# Editing a nanobody against a MerR-type HTH domain protein

The target was a protein containing a MerR-type helix-turn-helix (HTH) domain. Its binding site was mostly helical and mixed arginines and acidic residues with hydrophobic side chains.

Target sequence: MTADRPLSDRLDDDDYPAYTMGRAAEMIGTTPGFLRALGEARLITPLRSEGGHRRYSRYQLRIAARARELVDQGTPVEAACRIVILEDQLEEAQRLNERYRSAAGNGDRAH

Starting nanobody (VHH): EVQLVESGGGLVQAGESLRLSCAASGSSSGEWEFGWYRQPPGKQREGVAAIFGETFTQYAESVKGRFAISKANAKNTVYLQMNSLRPEDTAVYYCKVYMGRTDYWGQGTQVTVSS

Predicted structure:
């Protein structure tokens, strides 16, 4: 079971919007245009930081990189975004199921 | 389901080198961030190195210039080259991979550096 994390840990987590669009594109080997297209498809909605510039989190970079991979394999951008959303939802569901199974003690708990 | 297997740990003398490997199995092709973490005796686990995509790397200040993280072309294996090892590098080293919001950890490999 995941315990609640202190606020300082949440500021250091992979949802913190640390990267400019240019840096993000460089990190995943793509273009700012591709990142804008993911925003238009609503896969990634970057936060705006000081000065109004788009900022991306590490989590958003992982999602964008997965979408880039699908597009490179021939999947249209909108379909790639939909697939990545579904993959993310499936992973969350699987993670929650594993937590329930662990808490249940493999179905043979003494109490 | 992703399983990670670390290897390459052992006992070495200060100043020597080791290369750790982390092989991922059951994985998807969407893994873009790998990390190495370590837990020194009696201390909390700490980040050592991370690689995003193919070449974007980050290092803890204490290992910068001595350690190098890399990925094989197969993309299911990540390495940690550890040079100029010091006794304070003694720890259990863990590989970690992120997929979306889910992280997966290996079971760890012991590295012991004697003076």
């Amino acid at each position: 079971m995941t315990a609640d994390r202190p606020l300082s840990d949440r500021l250091d987590d992979d949802d913190y919007p640390a990267y400019t669009m240019g840096r993000a594109a460089e990190m995943i080997g793509t273009t700012p245009g591709f990142l804008r297209a993911l925003g238009e498809a609503r896969l990634i909605t970057p936060l705006r930081s000081e000065g109004g510039h788009r900022r991306y989190s590490r989590y958003q970079l992982r999602i964008a990189a997965r979408a880039r991979e699908l597009v490179d394999q021939g999947t249209p951008v909108e379909a790639a975004c939909r697939i990545v959303i579904l993959e993310d939802q499936l992973e969350e569901a699987q993670r929650l199921n594993e937590r329930y199974r662990s808490a249940a003690g493999n179905g043979d708990r003494a109490h | 389901e992703v399983q990670l297997v670390e290897s390459g740990g052992g006992l070495v003398q200060a100043g020597e080198s080791l290369r750790l490997s982390c092989a991922a199995s059951g994985s998807s092709s969407g893994e873009w961030e790998f990390g190495w973490y370590r837990q020194p005796p009696g201390k909390q686990r700490e980040g050592v190195a991370a690689i995003f995509g193919e070449t974007f790397t980050q290092y803890a200040e204490s290992v910068k210039g001595r350690f190098a993280i890399s990925k094989a072309n197969a993309k299911n294996t990540v390495y940690l080259q550890m040079n100029s090892l010091r006794p304070e590098d003694t720890a259990v080293y863990y590989c970690k991979v992120y997929m979306g919001r889910t992280d997966y950890w290996g079971q760890g490999t012991q590295v012991t550096v004697s003076s």

Nothing was tested at the bench: all structures and effects on binding were predicted by a model. Residues are numbered sequentially along each chain, not by an antibody scheme.

Initially, the binder's CDR1 placed Trp32 against target Ala65 and paired Glu33 with target Arg58 and Arg62. CDR2 contributed Phe52, Phe56 and Gln58, and CDR3 contributed Tyr98, Gly100 and Arg101. Each design was made from, and compared with, the best one so far, called the incumbent.

## Design 1: R101A

Owing to R101A, the predicted complex weakened. Binder Arg101 had formed a salt bridge with target Asp15 and lain against target Tyr59. Alanine offers neither the charge nor the reach, which probably explained the loss, although the variant could not be placed reliably on the target.

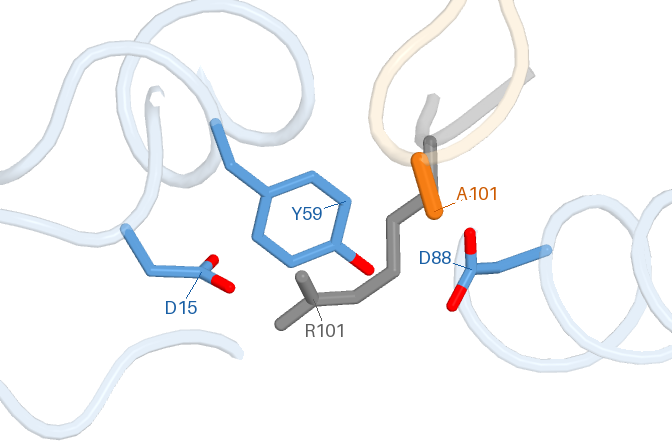
R101A overlaid on the earlier pose, with the old side chain gray, the new one orange, and target Asp15, Tyr59 and Asp88 blue. Only one of the repeated predictions is pictured each time, with dashes for its possible hydrogen bonds; the text follows the consensus of the predictions, so the two can differ.

## Design 2: F52L and F56L

Together, F52L and F56L rendered the binder less potent in predicted binding. In CDR2, Phe52 had covered target Met27, Ile28, Leu61 and Arg62, while Phe56 had rested on target Arg23 and Met27. No dependable pose emerged. Leucines may fill this surface less well than broad aromatic rings, but neither edit could be blamed individually.

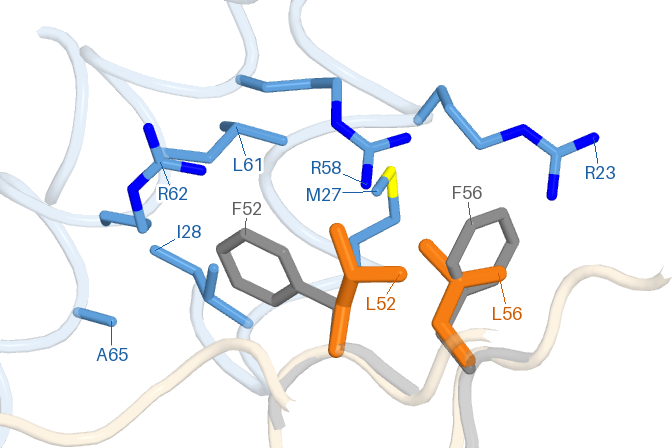
F52L and F56L overlaid on the earlier pose, near target Arg23, Met27, Ile28, Leu61 and Arg62.

## Design 3: R101N

After R101N, the binder was predicted to hold the target more loosely than the incumbent did, and its placement was uncertain. Asparagine is polar but short and neutral, so it could not reproduce the salt bridge to target Asp15. Polarity alone seemed insufficient here.

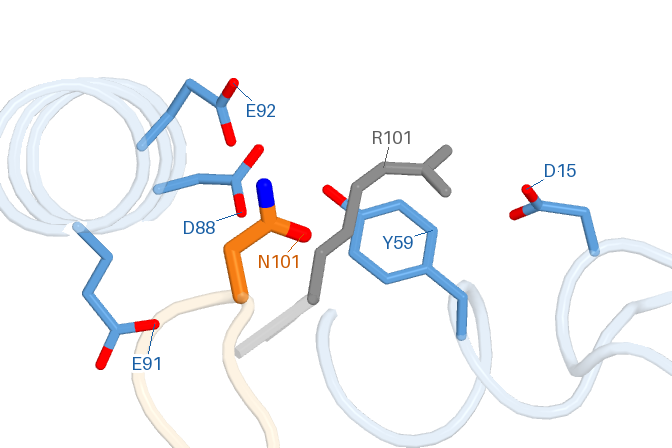
R101N overlaid on the earlier pose, near target Asp15, Tyr59, Asp88 and Glu91.

## Design 4: E33K

With E33K, the binder was expected to bind less tightly. Its Glu33 had formed salt bridges with target Arg58 and Arg62. The variant gave no trustworthy pose, but a lysine beside those arginines would plausibly turn attraction into repulsion.

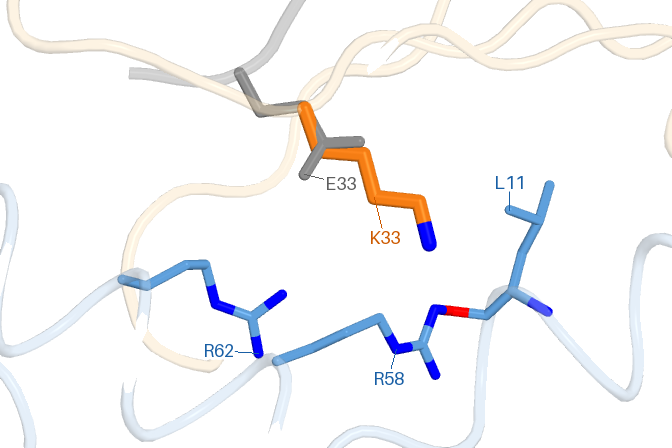
E33K with target Leu11, Arg58 and Arg62.

## Design 5: S29G

S29G had essentially no predicted consequence for complex formation. Neither side chain at this CDR1 position touched the target steadily. The pose nevertheless shifted: binder Trp32 gained packing with target Arg62 and Arg66, and binder Glu1 with target Glu98, while binder Phe52 left target Ile28 and binder Phe56 left target Arg23. These changes may have offset one another, and the edit was not kept.

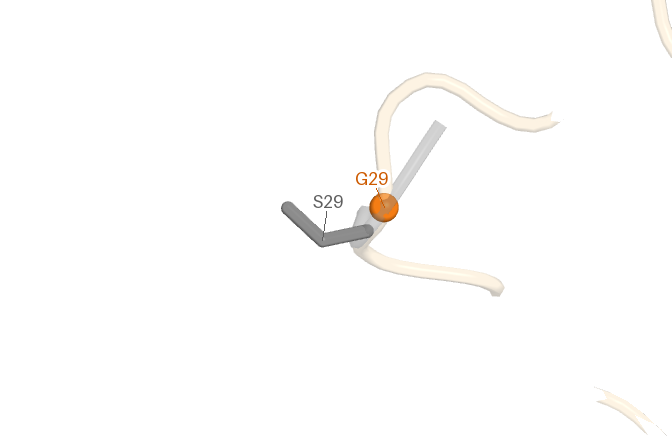
S29G, with the old binder overlaid on the new pose and no target residue close enough to draw.

## Design 6: Q58W

Owing to Q58W, the modelled complex became weaker. Binder Gln58 in CDR2 had been hydrogen-bonded to target Arg58. Tryptophan lacks glutamine's accepting oxygen and is much bulkier; without a reliable pose, a lost bond could not be distinguished from crowding.

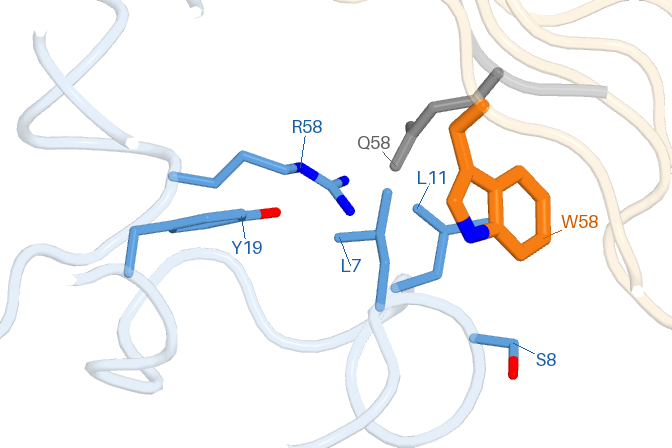
Q58W with target Leu7, Ser8, Leu11, Tyr19 and Arg58.

## Design 7: Y98N

Y98N left the binder's predicted potency about the same. Tyrosine at this CDR3 position had leaned on target Arg62, and asparagine did likewise, suggesting that the aromatic ring was dispensable. The starting design remained the incumbent.

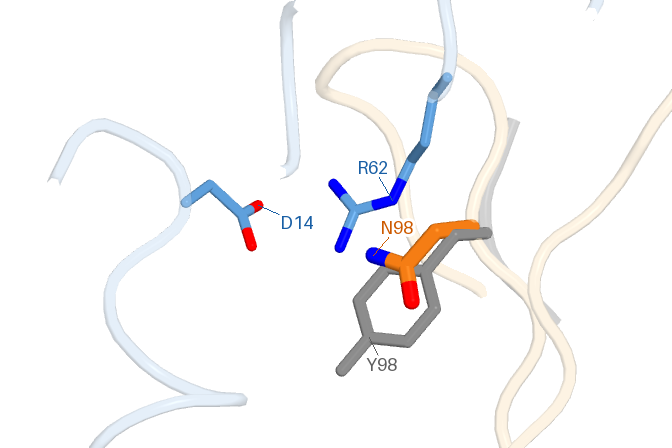
Y98N with target Asp14 and Arg62.

## Design 8: F56L and T102N

After F56L and T102N, the binder's computed hold was looser than the incumbent's. Binder Phe56 had sat against target Arg23 and Met27, whereas Thr102 in CDR3 had only grazed target Glu91 and Arg95. The new contacts could not be established. Both designs containing F56L had now lost ground, which cast suspicion on that edit without isolating it.

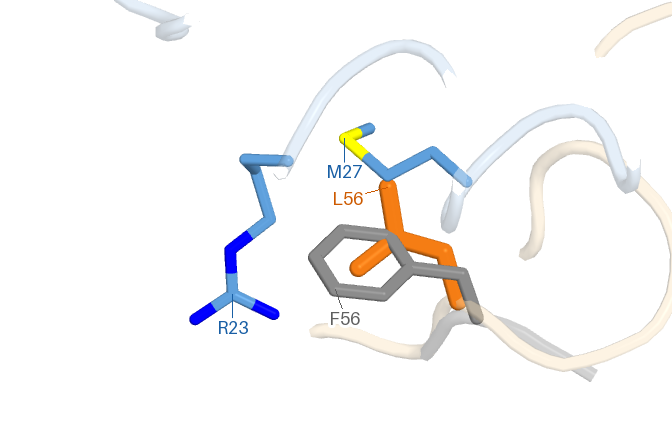
F56L overlaid on the earlier pose, beside target Arg23 and Met27.

## Design 9: E33Q

With E33Q, weaker binding was expected, and no convincing pose was found. Glutamine keeps roughly the shape of glutamate but cannot form its salt bridges with target Arg58 and Arg62. Taken with E33K, this suggested that binder position 33 needed the negative charge itself.

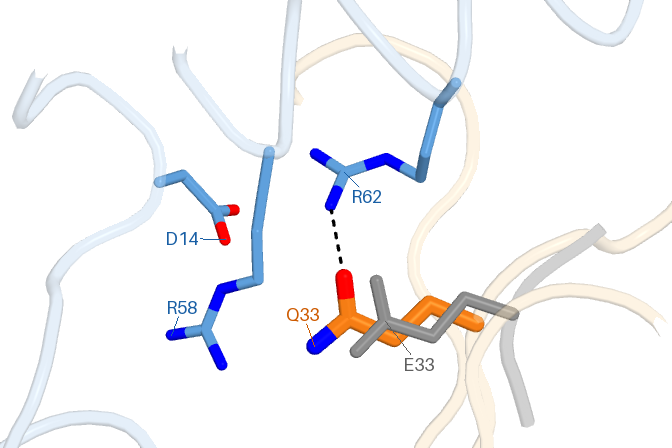
E33Q with target Asp14, Arg58 and Arg62.

## Design 10: G100E

The predicted consequence of G100E for complex formation was a loss. Binder Gly100 had hydrogen-bonded to target Arg62 through its backbone. A glutamate might crowd this part of CDR3, restrict its shape or repel nearby target acids, but the variant's placement was too uncertain to say.

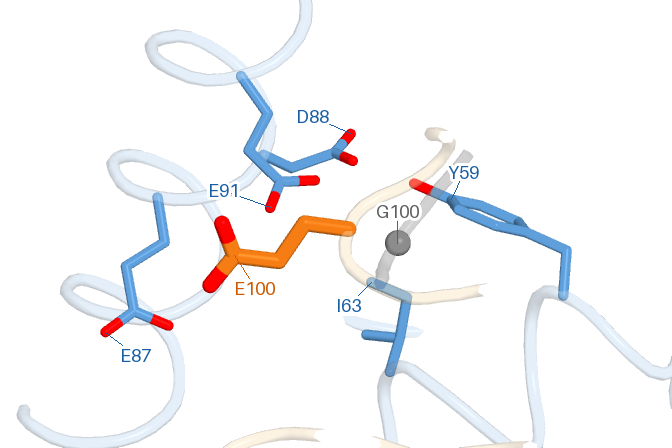
G100E overlaid on the earlier pose, near target Tyr59, Ile63, Glu87, Asp88 and Glu91.

## Design 11: Q58E and T102A

Owing to Q58E and T102A together, the predicted complex strengthened. Where binder Gln58 had offered a hydrogen bond to target Arg58, glutamate formed salt bridges with target Arg10 and Arg58 and lay against target Leu7. Binder Ala102 settled onto target Glu91, which threonine had only brushed. Hydrogen bonds also appeared between binder Arg101 and target Asp88, involving backbone, and between binder Tyr104 and target Glu91.

An acid plausibly suited the two arginines, but the benefit could have come from either edit. Both were carried forward in the new incumbent.

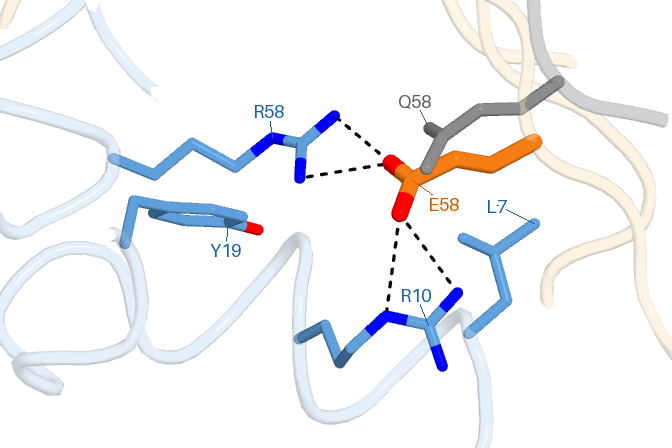
Q58E with target Leu7, Arg10, Tyr19 and Arg58.

## Design 12: E31S

E31S rendered the binder neither clearly more nor less potent in the predictions. This CDR1 position made no lasting contact with the target as either glutamate or serine, consistent with a minor role. The edit was not retained.

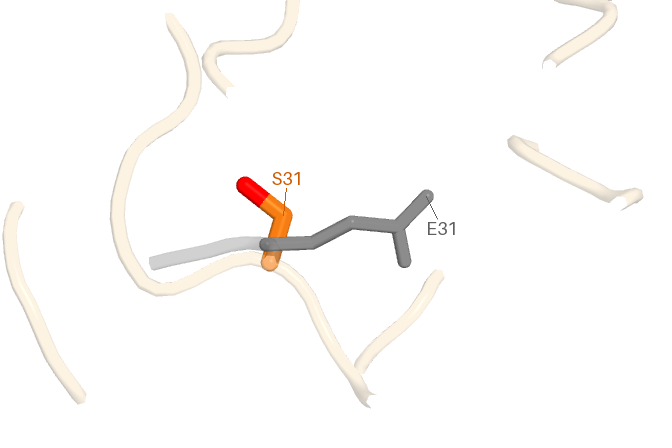
E31S, with no target residue near enough to be shown.

## Design 13: M99R

After M99R, the binder was predicted to hold on more tightly than the incumbent did. Met99 in CDR3 had scarcely reached target Asp88 and Glu91, whereas arginine lay against Glu91 and formed a salt bridge with it. Elsewhere, binder Trp32 gained packing with target Ile28, and binder Glu33 with target Arg62. A long, positive side chain apparently made better use of the acidic patch, and this design became the incumbent.

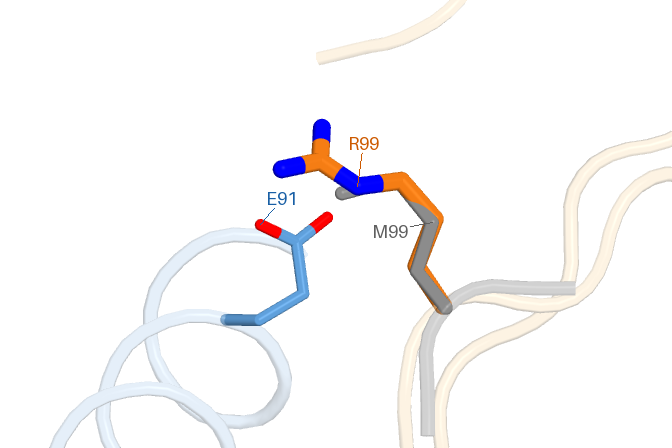
M99R with target Glu91.

## Design 14: Y98E

With Y98E, the binder was expected to bind less tightly. Glutamate kept tyrosine's packing against target Arg62 and added a salt bridge to it, but also brought a negative charge close to target Asp14. Binder Arg101 lost a salt bridge it had made with Asp14 in the incumbent. Binder Trp32 also left target Ile28, while binder Phe52 reached target Ala65. The disturbance around Asp14 probably outweighed the new ion pair.

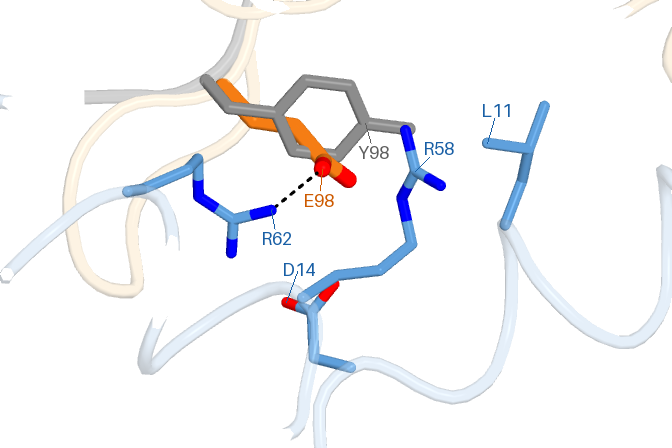
Y98E with target Leu11, Asp14, Arg58 and Arg62.

## Design 15: A102L

A102L made no appreciable difference to predicted complex formation. In the incumbent, binder Ala102 rested against target Glu91 and Arg95, and leucine met the same residues. The extra bulk found no new partner, and alanine stayed.

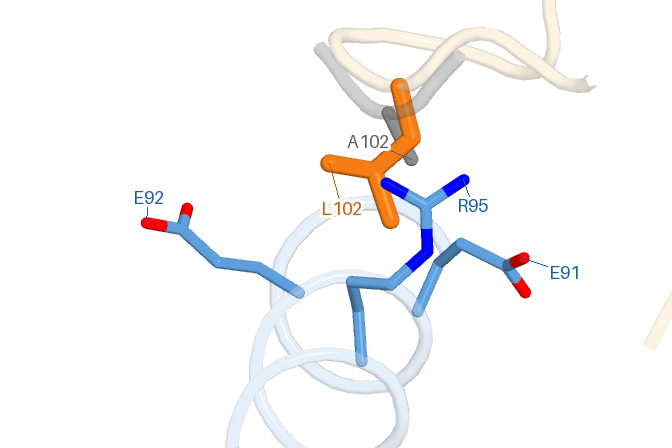
A102L with target Glu91, Glu92 and Arg95.

## Design 16: R101N

Owing to R101N, now made in the updated incumbent, the modelled complex weakened. Asparagine preserved the packing against target Tyr59 but lost arginine's salt bridges with target Asp14 and Asp15 and the backbone hydrogen bond with target Asp88. The pose moved, separating binder Trp32, Gly47 and Ala50 from target Glu69, Ser8 and Leu11, respectively. Like the earlier replacements at this position, this pointed to a need for arginine's charge and reach.

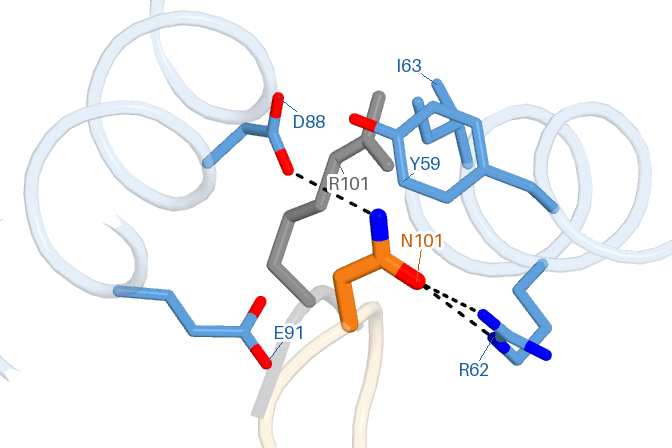
R101N, with the old binder overlaid on the new pose, near target Tyr59, Arg62, Ile63, Asp88 and Glu91.

## Design 17: Y98K

Y98K rendered the binder more potent in predicted binding. Lysine still lay against target Arg62, despite their like charges, and added a salt bridge with target Asp14. Binder Trp32 meanwhile exchanged its contacts with target Ile28 and Glu69 for packing against target Met27, Leu61 and Arg62.

At binder position 98, a neutral replacement had changed little, an acid had hurt and a base had helped. Complementing Asp14 therefore seemed to matter more than complementing Arg62. This design became the incumbent.

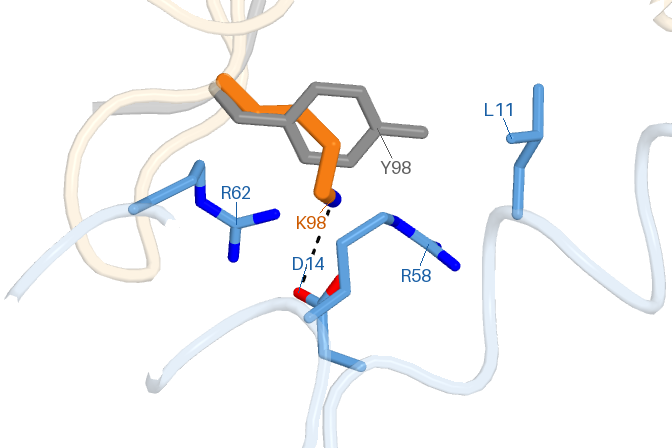
Y98K with target Leu11, Asp14, Arg58 and Arg62.

## Design 18: W32D and Y104F

After W32D and Y104F, the modelled binder held the target more loosely than the incumbent did. Binder Trp32 had spanned target Met27, Leu61, Arg62 and Ala65, and binder Tyr104 had both packed against and hydrogen-bonded to target Glu91. Neither replacement kept a steady contact.

Binder Gly30 gained a backbone hydrogen bond with target Glu69, and binder Phe52 moved from target Leu11 and Arg58 to Leu61 and Arg62. Losing either the large CDR1 ring or the CDR3 hydroxyl could have been costly, and their effects were not separated.

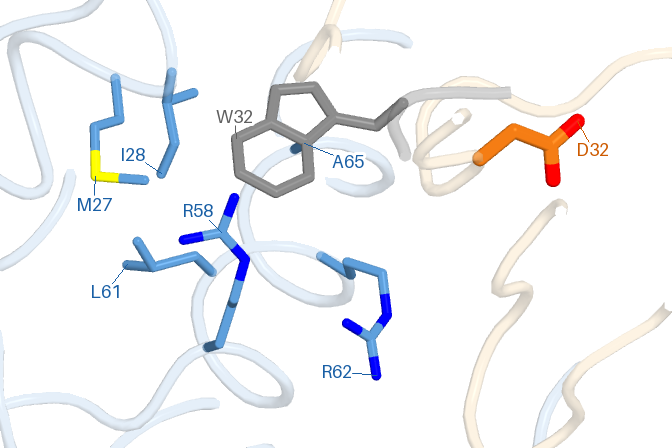
W32D with target Met27, Ile28, Arg58, Leu61, Arg62 and Ala65.

## Design 19: G53S and K98Y

The predicted consequence of G53S and K98Y for complex formation was a large loss. In CDR2, Ser53 hydrogen-bonded to the backbone of target Met27, a residue that glycine had hardly touched. Restoring binder Tyr98 kept the packing against target Arg62 but removed the salt bridge with target Asp14. Binder Trp32 withdrew from target Met27, Leu61 and Arg62, while binder Phe52 picked up target Ile28, Leu61 and Arg62.

K98Y undid a favorable edit and so probably accounted for some of the loss. G53S was never tried alone.

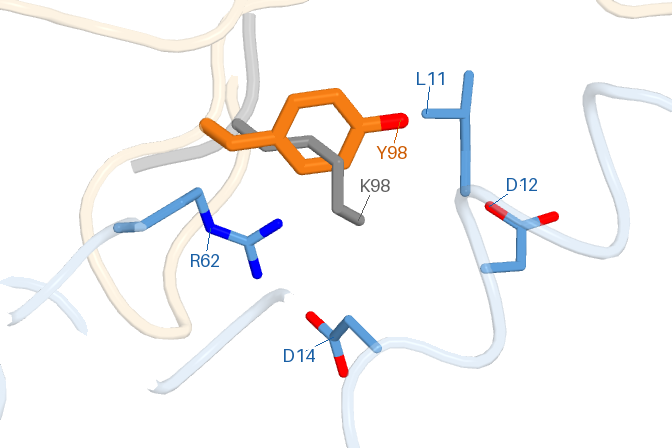
K98Y with target Leu11, Asp12, Asp14 and Arg62.

## The final design

Design 17 was the best overall, carrying Q58E, Y98K, M99R and T102A. Its predicted binding was far better than that of the starting nanobody, although confidence in the modelled interface was only moderate.

Final sequence: EVQLVESGGGLVQAGESLRLSCAASGSSSGEWEFGWYRQPPGKQREGVAAIFGETFTEYAESVKGRFAISKANAKNTVYLQMNSLRPEDTAVYYCKVKRGRADYWGQGTQVTVSS

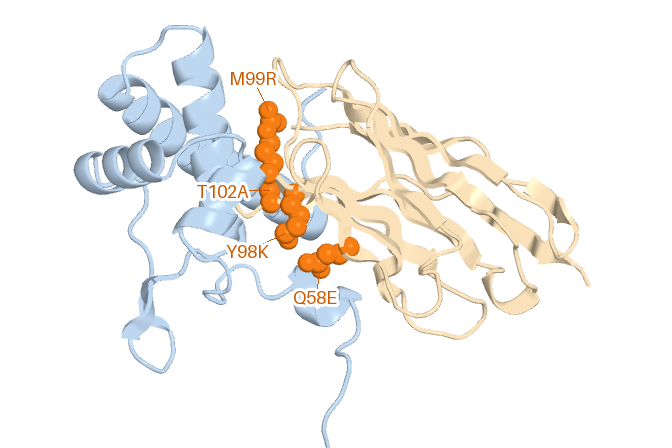
The whole final complex, with the target pale blue, the binder pale orange and the side chains that differ from the start as orange spheres.

## What this target wants from a binder

The predictions favored charges matched to each part of the site. Glutamate suited binder position 33, facing target Arg58 and Arg62. Binder Glu58 paired with target Arg10, though its benefit was seen only alongside T102A. CDR3 did best with long, basic side chains: Lys98 for target Asp14, Arg99 for target Glu91, and Arg101 for target Asp15 and Tyr59. Binder Lys96, never edited, likewise paired with target Asp12.

The predictions also favored keeping the binder's aromatic Trp32, Phe52 and Phe56 around target Met27, and its Tyr104 against target Glu91, although all of that evidence came from paired edits. Glycine was preferred to glutamate at binder position 100, where the backbone bonded to target Arg62. Binder positions 29 and 31 tolerated the replacements tried, and position 102 accepted alanine or leucine.

The changes to avoid, on these predictions, were neutralizing or reversing the charge at binder position 33, replacing binder Arg101 with a short neutral residue, placing tryptophan at binder position 58, and putting an acid at binder position 98 beside target Asp14.